Biochemist: The target is a bacterial HIRAN domain-containing protein, with this sequence: MYEPSRVLLSFHIAGFQYADGALVLGDLKAGDKLTLCAERDNPHDPEAVAIYYGKTKLGYVPGNEVGPLSLMMYYGHEDVFEARVQQVAPERSPWHQVRVGLYVVDAR

The starting minibinder is: SMTKAEELFFFMEKLFAKAQRETNPEYKRQFLQNAANVAEYILDLIEGLEPELEAKTKALYAKVMEQLAQ

Predicted starting complex, target first:
């Protein structure tokens, strides 16, 4: 488990079973960097934030977590964060297989 | 031209605001704990070099901790 001393936000990837994460699950390791992508033109949820490993879509930030993060990204403050794999548990149900931590980019 | 500490304070404000609107007590506590974690990071980051931001962060942090104690 990747556990720096101060994680700002932590959650399991929502919708993992409906995206392409199974293709890369064996490659994911704690500490791996992930990319967040605000889907501002998503007709079902304009607050949606997608999660990528390289070019592979893994799913979404959970709806009950996403609001404050989506606002940060809307106002252009996403560079203060980085998302990383916190835990991978391939033996669990898909909605519990990959946990993500949101951390401050350590560059002053 | 916000600093990283100022961007984090903006995030802290949004977490606190979300907590105020949250009706589920478990989710409310989670947003409050997240806001507290951000505040602690801000205070370490600025190391006393940003007195106005330090004061604002401590004030909001006190409100967060007060609600977490309830």
């Amino acid at each position: 488990m990747y556990e720096p001393s101060r994680v700002l936000l932590s959650f399991h990837i929502a919708g993992f079973q409906y995206a392409d994460g199974a293709l890369v699950l064996g490659d994911l390791k704690a500490g791996d960097k992930l990319t967040l992508c605000a889907e501002r033109d998503n007709p079902h949820d304009p607050e949606a934030v997608a999660i990528y490993y390289g070019k592979t879509k893994l799913g979404y930030v959970p709806g009950n977590e996403v609001g404050p993060l989506s606002l940060m990204m809307y106002y252009g403050h996403e560079d203060v964060f980085e998302a990383r794999v916190q835990q991978v548990a391939p033996e669990r149900s898909p909605w519990h297989q990959v946990r993500v931590g949101l951390y401050v980019v350590d560059a002053r | 031209s916000m600093t990283k500490a100022e961007e984090l304070f903006f995030f802290m404000e949004k977490l606190f605001a979300k907590a105020q609107r949250e009706t589920n007590p478990e989710y409310k506590r989670q947003f409050l704990q997240n806001a507290a974690n951000v505040a602690e990071y801000i205070l370490d980051l600025i190391e006393g070099l940003e007195p106005e931001l330090e004061a604002k962060t401590k004030a909001l942090y006190a409100k967060v901790m007060e609600q977490l104690a309830q």

Structural biologist: All structures and binding effects here are computed predictions, not laboratory measurements.

Biochemist: The first trial is Glu47Lys, in a binder loop. What does reversing the charge do?

Structural biologist: It ranks about the same. Neither side chain makes a lasting contact with the target. Elsewhere, binder Phe31 gains contact with target Glu65, while binder Asp44 loses its salt bridge to target Arg6. The starting design remains the reference, the best so far, on which each mutation is made and judged.

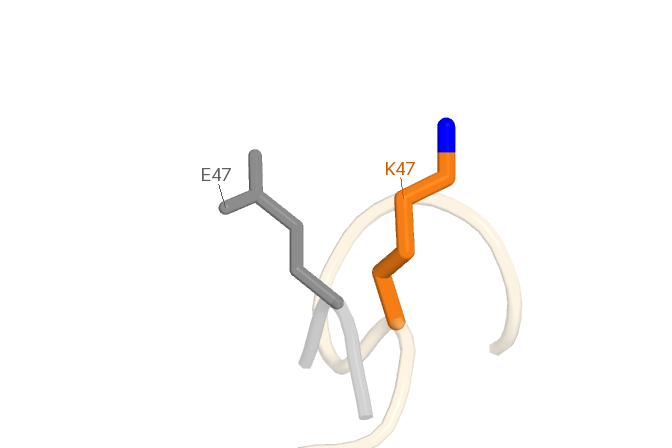
Binder Glu47Lys, with the old side chain gray and the new one orange; target residues are blue in close-ups, but none is near enough to appear here. In every panel, a dashed line is a polar contact in that particular model; only those that persist from model to model count as bonds in the text.

Biochemist: What about Leu8Tyr, in the binder's first helix?

Structural biologist: It is predicted to bind more weakly. The leucine rests against target Val80 and Val104, whereas the tyrosine variant cannot be placed reliably. A bulky ring with a polar tip may fit this hydrophobic patch poorly.

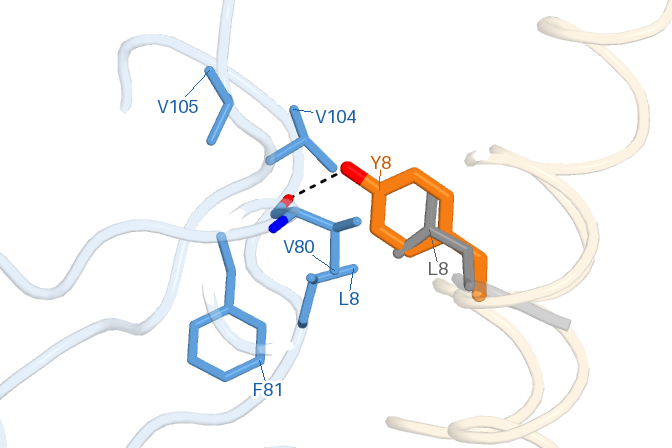
Binder Leu8Tyr beside target Leu8, Val80, Phe81 and Val104.

Biochemist: And Leu45Glu, in the second helix?

Structural biologist: The modelled interface improves greatly. The leucine has no steady partner on the target, but glutamate forms a salt bridge with target Arg6, and that charge pairing probably drives the gain. Binder Phe11 also picks up target Leu9 and Leu102, and binder Asn37 gains a hydrogen bond to the backbone of target Leu8. This variant becomes the reference.

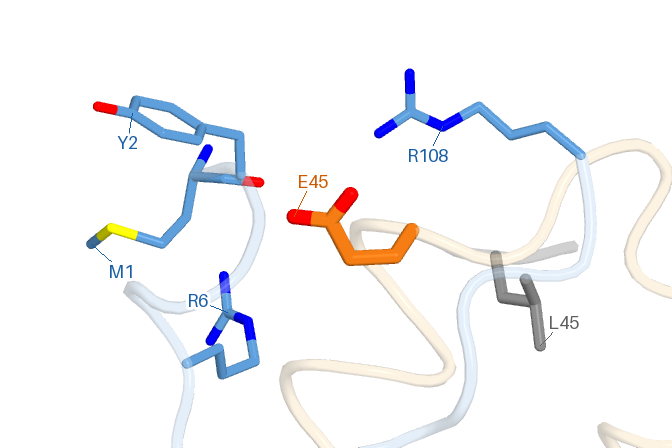
Binder Leu45Glu with target Met1, Tyr2, Arg6 and Arg108.

Biochemist: How does Phe11Leu, in the first helix, compare with that?

Structural biologist: It ranks far worse. The phenylalanine lies among target Leu9, Pro68, Met72, Phe81 and Leu102, and leucine keeps only Met72. Binder Phe31 also loses target Pro68, and binder Asn37 loses target Leu8. Being hydrophobic seems insufficient here without the reach and broad face of the ring.

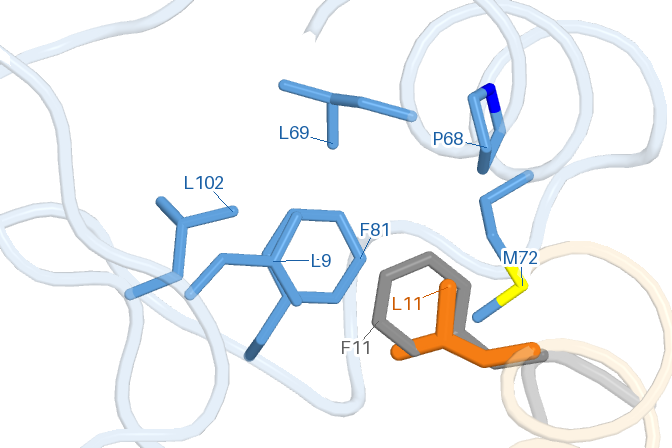
Binder Phe11Leu among target Leu9, Pro68, Met72, Phe81 and Leu102.

Biochemist: What happens with Asp44Leu, in the second helix?

Structural biologist: That mutation is expected to hurt. Aspartate makes a salt bridge with target Arg6, which leucine only grazes, and binder Phe11 loses target Leu102. The likely cost is removing a negative charge from beside the arginine.

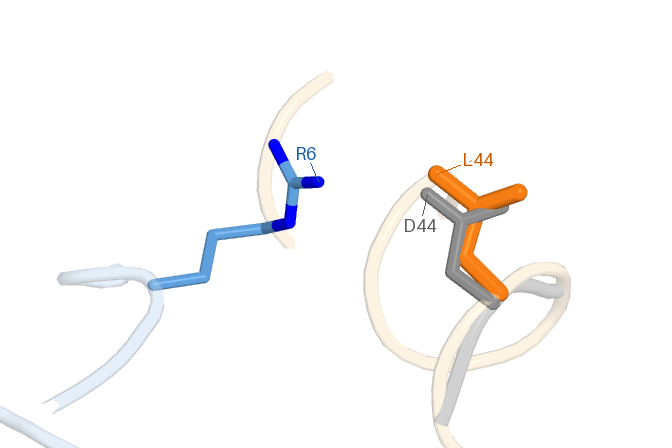
Binder Asp44Leu next to target Arg6.

Biochemist: Back in the first helix, how does Glu7His fare?

Structural biologist: It is far inferior by the score. Like glutamate, histidine lies against target His77 and hydrogen bonds to it, and it even adds contact with target Val80. The contacts don't explain this result.

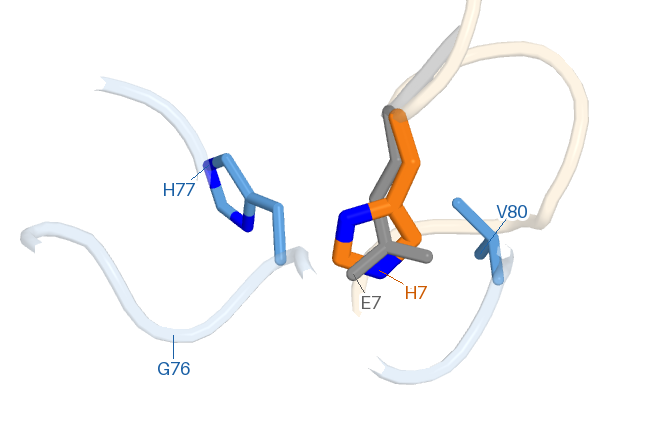
Binder Glu7His with target Gly76, His77 and Val80.

Biochemist: What does Phe11Val do?

Structural biologist: The modelled interface deteriorates sharply. No dependable bound arrangement emerges, so the new contacts are uncertain. Valine is presumably too short to span the target's pocket from Leu9 to Phe81 as the ring does, which fits the leucine result.

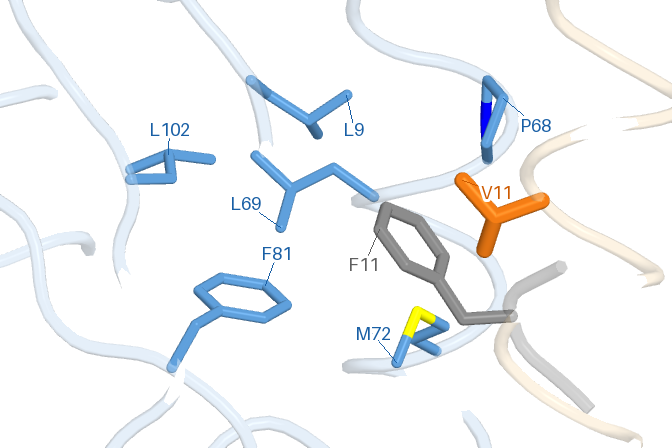
Binder Phe11Val among target Leu9, Pro68, Met72, Phe81 and Leu102.

Biochemist: And next door, Phe10Gln?

Structural biologist: It ranks worse. The ring covers target Met72, Tyr75 and His77. Glutamine keeps Met72 and hydrogen bonds to His77, but gives up Tyr75. Binder Glu7 and Lys14 gain contacts with target Val80 and Met72, respectively, yet these apparently cannot replace the aromatic packing.

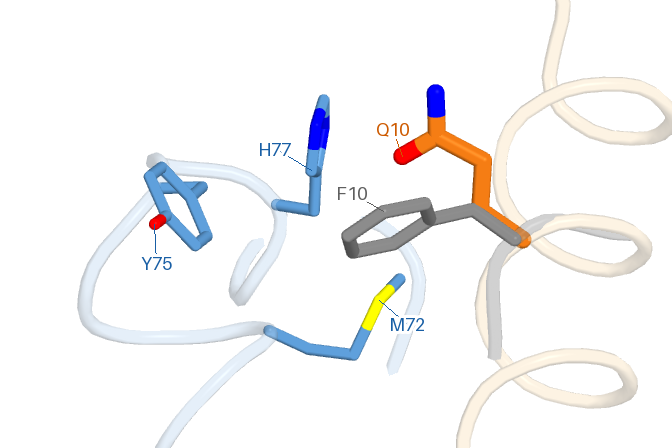
Binder Phe10Gln facing target Met72, Tyr75 and His77.

Biochemist: How does the binder take Leu8Asn?

Structural biologist: It is predicted to bind much more weakly, and its position on the target is uncertain. Asparagine is close to leucine in size, so I suspect polarity: target Val80 and Val104 have no side-chain groups that could hydrogen bond to an amide.

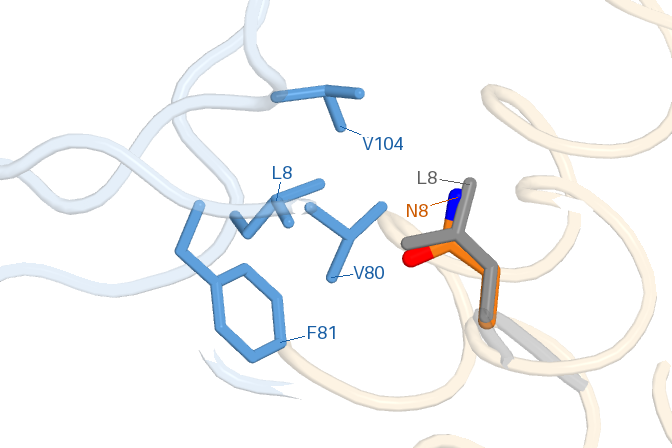
Binder Leu8Asn, laid onto the earlier design's pose, with target Leu8, Val80, Phe81 and Val104.

Biochemist: Further along that helix, what comes of Lys14Ser?

Structural biologist: This variant is predicted to bind more tightly. Lysine leans on target Leu71, while serine sits against target Pro68, and binder Phe10 now reaches Leu71. The smaller side chain may let the helix settle more snugly. The reference now carries both Leu45Glu and Lys14Ser.

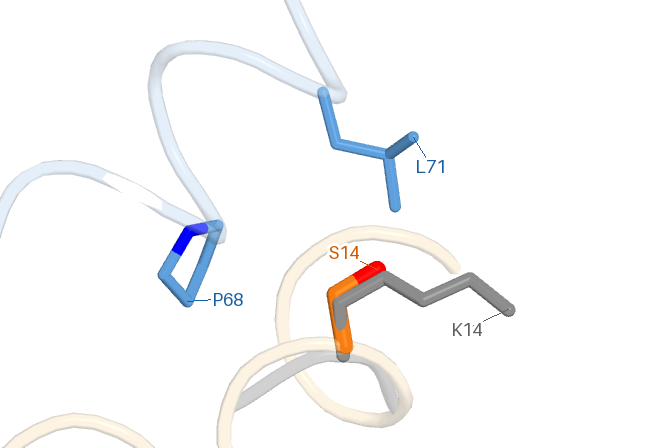
Binder Lys14Ser near target Pro68 and Leu71.

Biochemist: What about Asn34Gly, in the second helix?

Structural biologist: It ranks far worse. Asparagine contacts target Leu9, whereas glycine only brushes target Val7 and Leu8, and the whole binder shifts. Binder Lys4 trades its hydrogen bond to target Val105 for contacts with target His77 and Asp79, while binder Leu8 and Phe10 lose target Val104 and Met72, respectively. Glycine may both remove a support and loosen the helix.

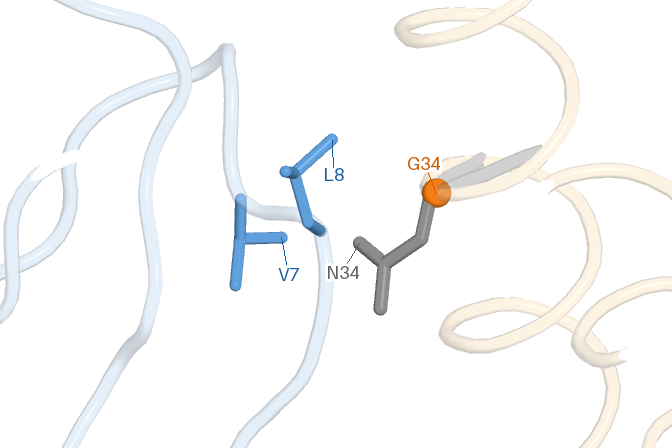
Binder Asn34Gly, with the old binder laid onto the new pose, beside target Val7 and Leu8.

Biochemist: And Tyr41Ser, in the same helix?

Structural biologist: It is expected to hurt a great deal. Tyrosine lies against target Arg6 and Val104, which serine hardly reaches. Binder Phe11 also loses target Phe81, binder Phe31 loses target Glu65, and the hydrogen bond from binder Asn37 disappears. The large ring plausibly braces the wider interface.

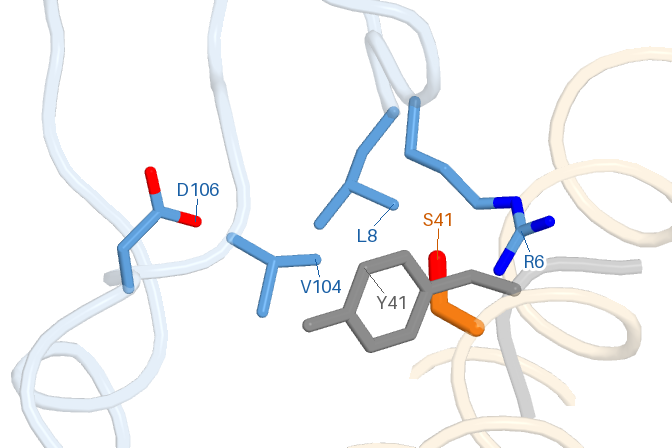
Binder Tyr41Ser with target Arg6, Leu8, Val104 and Asp106.

Biochemist: Where does its neighbour, Glu40Phe, rank?

Structural biologist: Far worse than the reference. Both side chains touch target Arg6, but only glutamate forms a salt bridge with it. Binder Phe11 loses target Leu102 as well. Packing against the arginine seems a poor substitute for pairing with its charge.

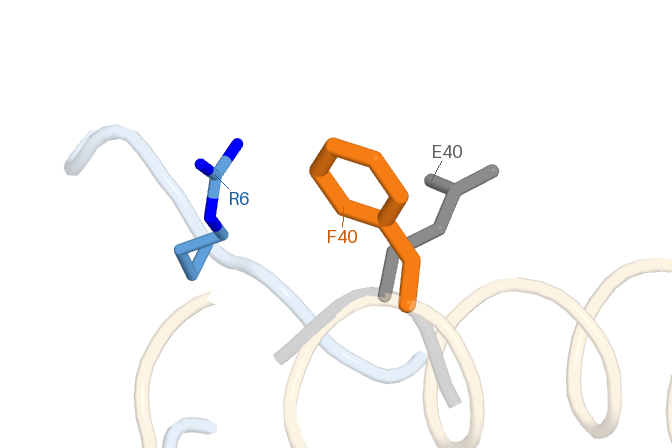
Binder Glu40Phe beside target Arg6.

Biochemist: One helical turn back, what does Asn37Met do?

Structural biologist: The modelled interface deteriorates severely. Asparagine nestles against target Leu8 and hydrogen bonds to its backbone, while the methionine variant has no trustworthy placement. Methionine cannot reproduce the amide's hydrogen bonding, which may be what positions this helix along the target's strand.

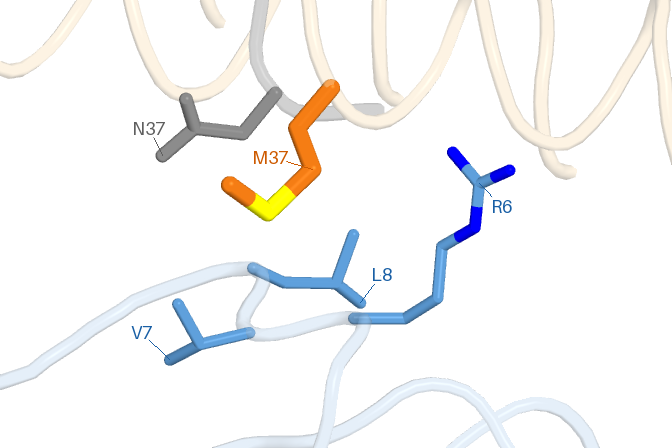
Binder Asn37Met alongside target Arg6, Val7 and Leu8.

Biochemist: How about Glu40Val?

Structural biologist: It is inferior by the score, though the drop is smaller than with phenylalanine. Valine also keeps contact with target Arg6 without the salt bridge. Both results suggest the charge matters, but they don't establish why the ring costs more.

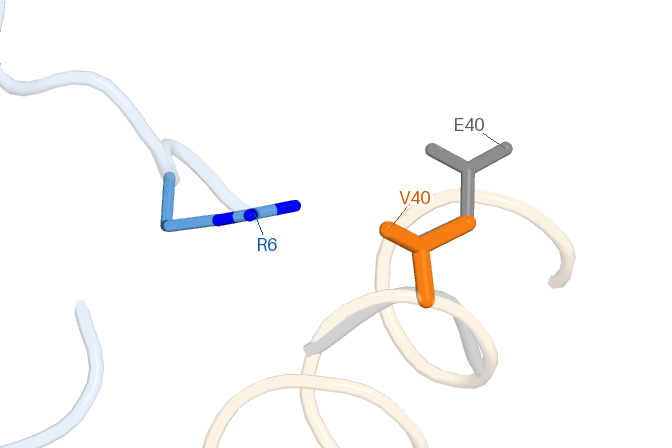
Binder Glu40Val beside target Arg6.

Biochemist: In the binder's first helix, what is the effect of Leu8Ser?

Structural biologist: It is predicted to bind far more weakly, with no reliable docked structure. Small, polar serine probably cannot cover target Val80 and Val104 as leucine does.

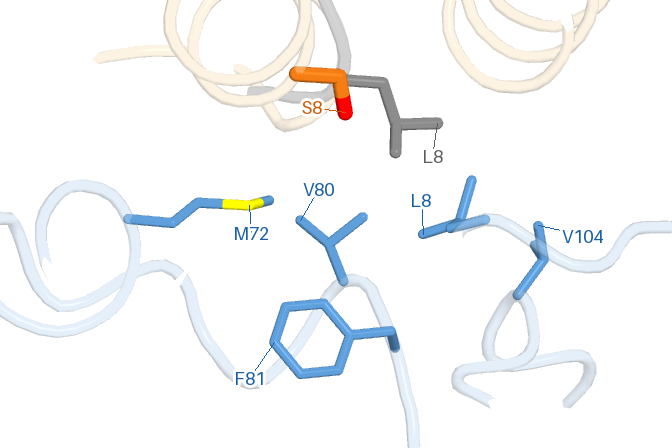
Binder Leu8Ser with target Leu8, Met72, Val80, Phe81 and Val104.

Biochemist: And Lys4Trp, near the start of that helix?

Structural biologist: It ranks much worse. Lysine touches target Val104 and hydrogen bonds to the backbone of target Val105. Tryptophan keeps Val104 and adds target Val80, but that bond is gone, as is the one from binder Asn37 to target Leu8. Extra hydrophobic contact apparently doesn't repay those losses.

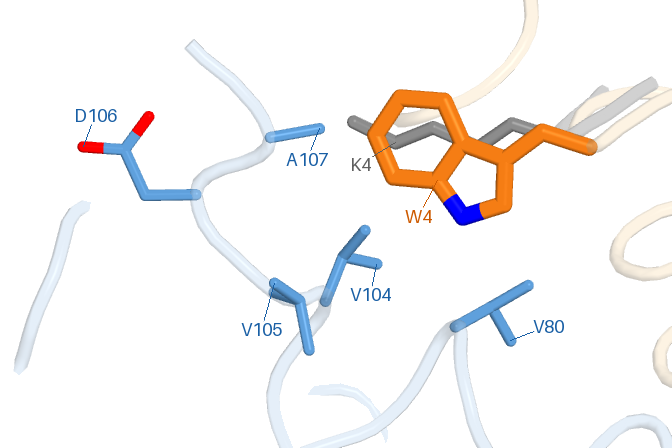
Binder Lys4Trp near target Val80, Val104 and Val105.

Biochemist: What follows from Glu7Lys?

Structural biologist: The modelled interface improves. Lysine gives up the hydrogen bond to target His77 but still lies against it, and adds contact with target Val80 and a salt bridge to target Asp79. Histidine here also removes the negative charge and reaches Val80, yet ranks far worse, so the salt bridge is the likeliest benefit. This mutation joins the reference.

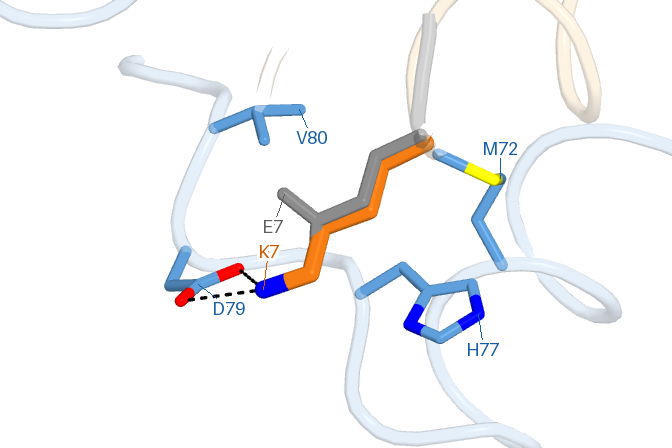
Binder Glu7Lys with target Met72, His77, Asp79 and Val80.

Biochemist: On that background, how does the binder's Leu8Ser fare?

Structural biologist: It is again far inferior by the score. Serine scarcely meets target Val80 and no longer contacts target Val104. Binder Met2, Lys4 and Phe11 lose their packing with target His77, Val104 and Leu9, respectively, suggesting that the leucine helps seat the whole helix.

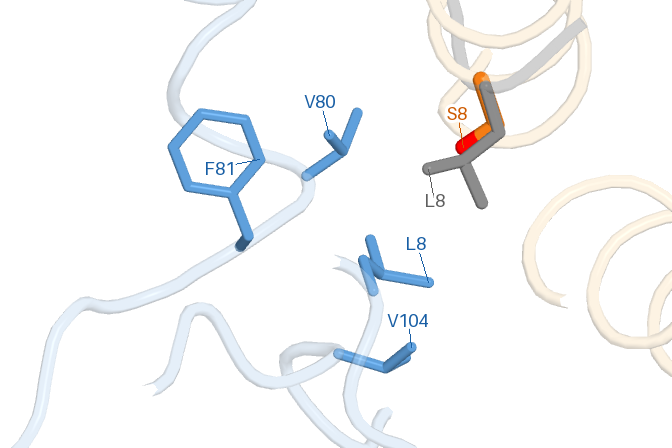
Binder Leu8Ser facing target Leu8, Val80, Phe81 and Val104.

Biochemist: Which design is best overall?

Structural biologist: The one carrying Leu45Glu, Lys14Ser and Glu7Lys. It ranks far better than the start, and its interface is predicted with confidence. Its sequence is: SMTKAEKLFFFMESLFAKAQRETNPEYKRQFLQNAANVAEYILDEIEGLEPELEAKTKALYAKVMEQLAQ

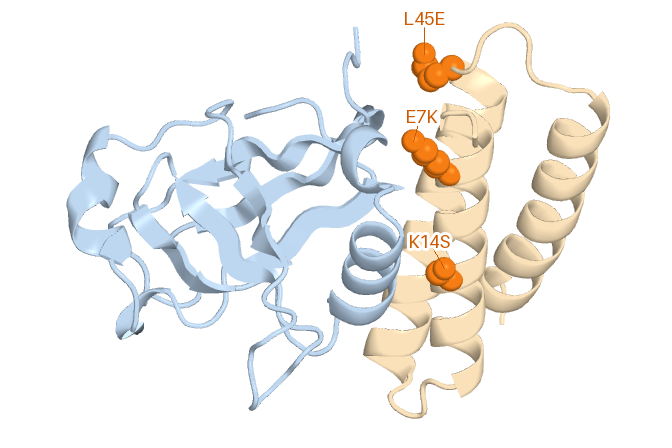
The final complex, with the target pale blue, the binder pale orange and the side chains that differ from the start as orange spheres.

Biochemist: So what does this target want from a binder?

Structural biologist: The predictions favor a well-fitted hydrophobic centre on the binder's first helix: Leu8 against the target's Val80 and Val104, Phe11 in the pocket around target Met72 and Phe81, and Phe10 over target Tyr75 and His77. Around that centre, they favor lysine at binder position 4 for the backbone of target Val105, lysine at 7 for target Asp79, and a small serine at 14 beside target Pro68.

On the binder's second helix, they favor Asn34 and Asn37 along the target strand bearing Leu8 and Leu9, a large ring at 41 against target Val104, and acidic residues near target Arg6. Binder Glu45 holds that salt bridge in the final model. Binder Glu40 and Asp44 make no steady contact there, although replacing them with hydrophobic residues ranks worse in earlier references.

The changes to avoid in the binder, by these predictions, are shrinking the aromatic residues, putting polar or oversized side chains at position 8, introducing histidine at 7 or glycine at 34, and trading salt bridges or hydrogen bonds to the target's backbone for hydrophobic bulk.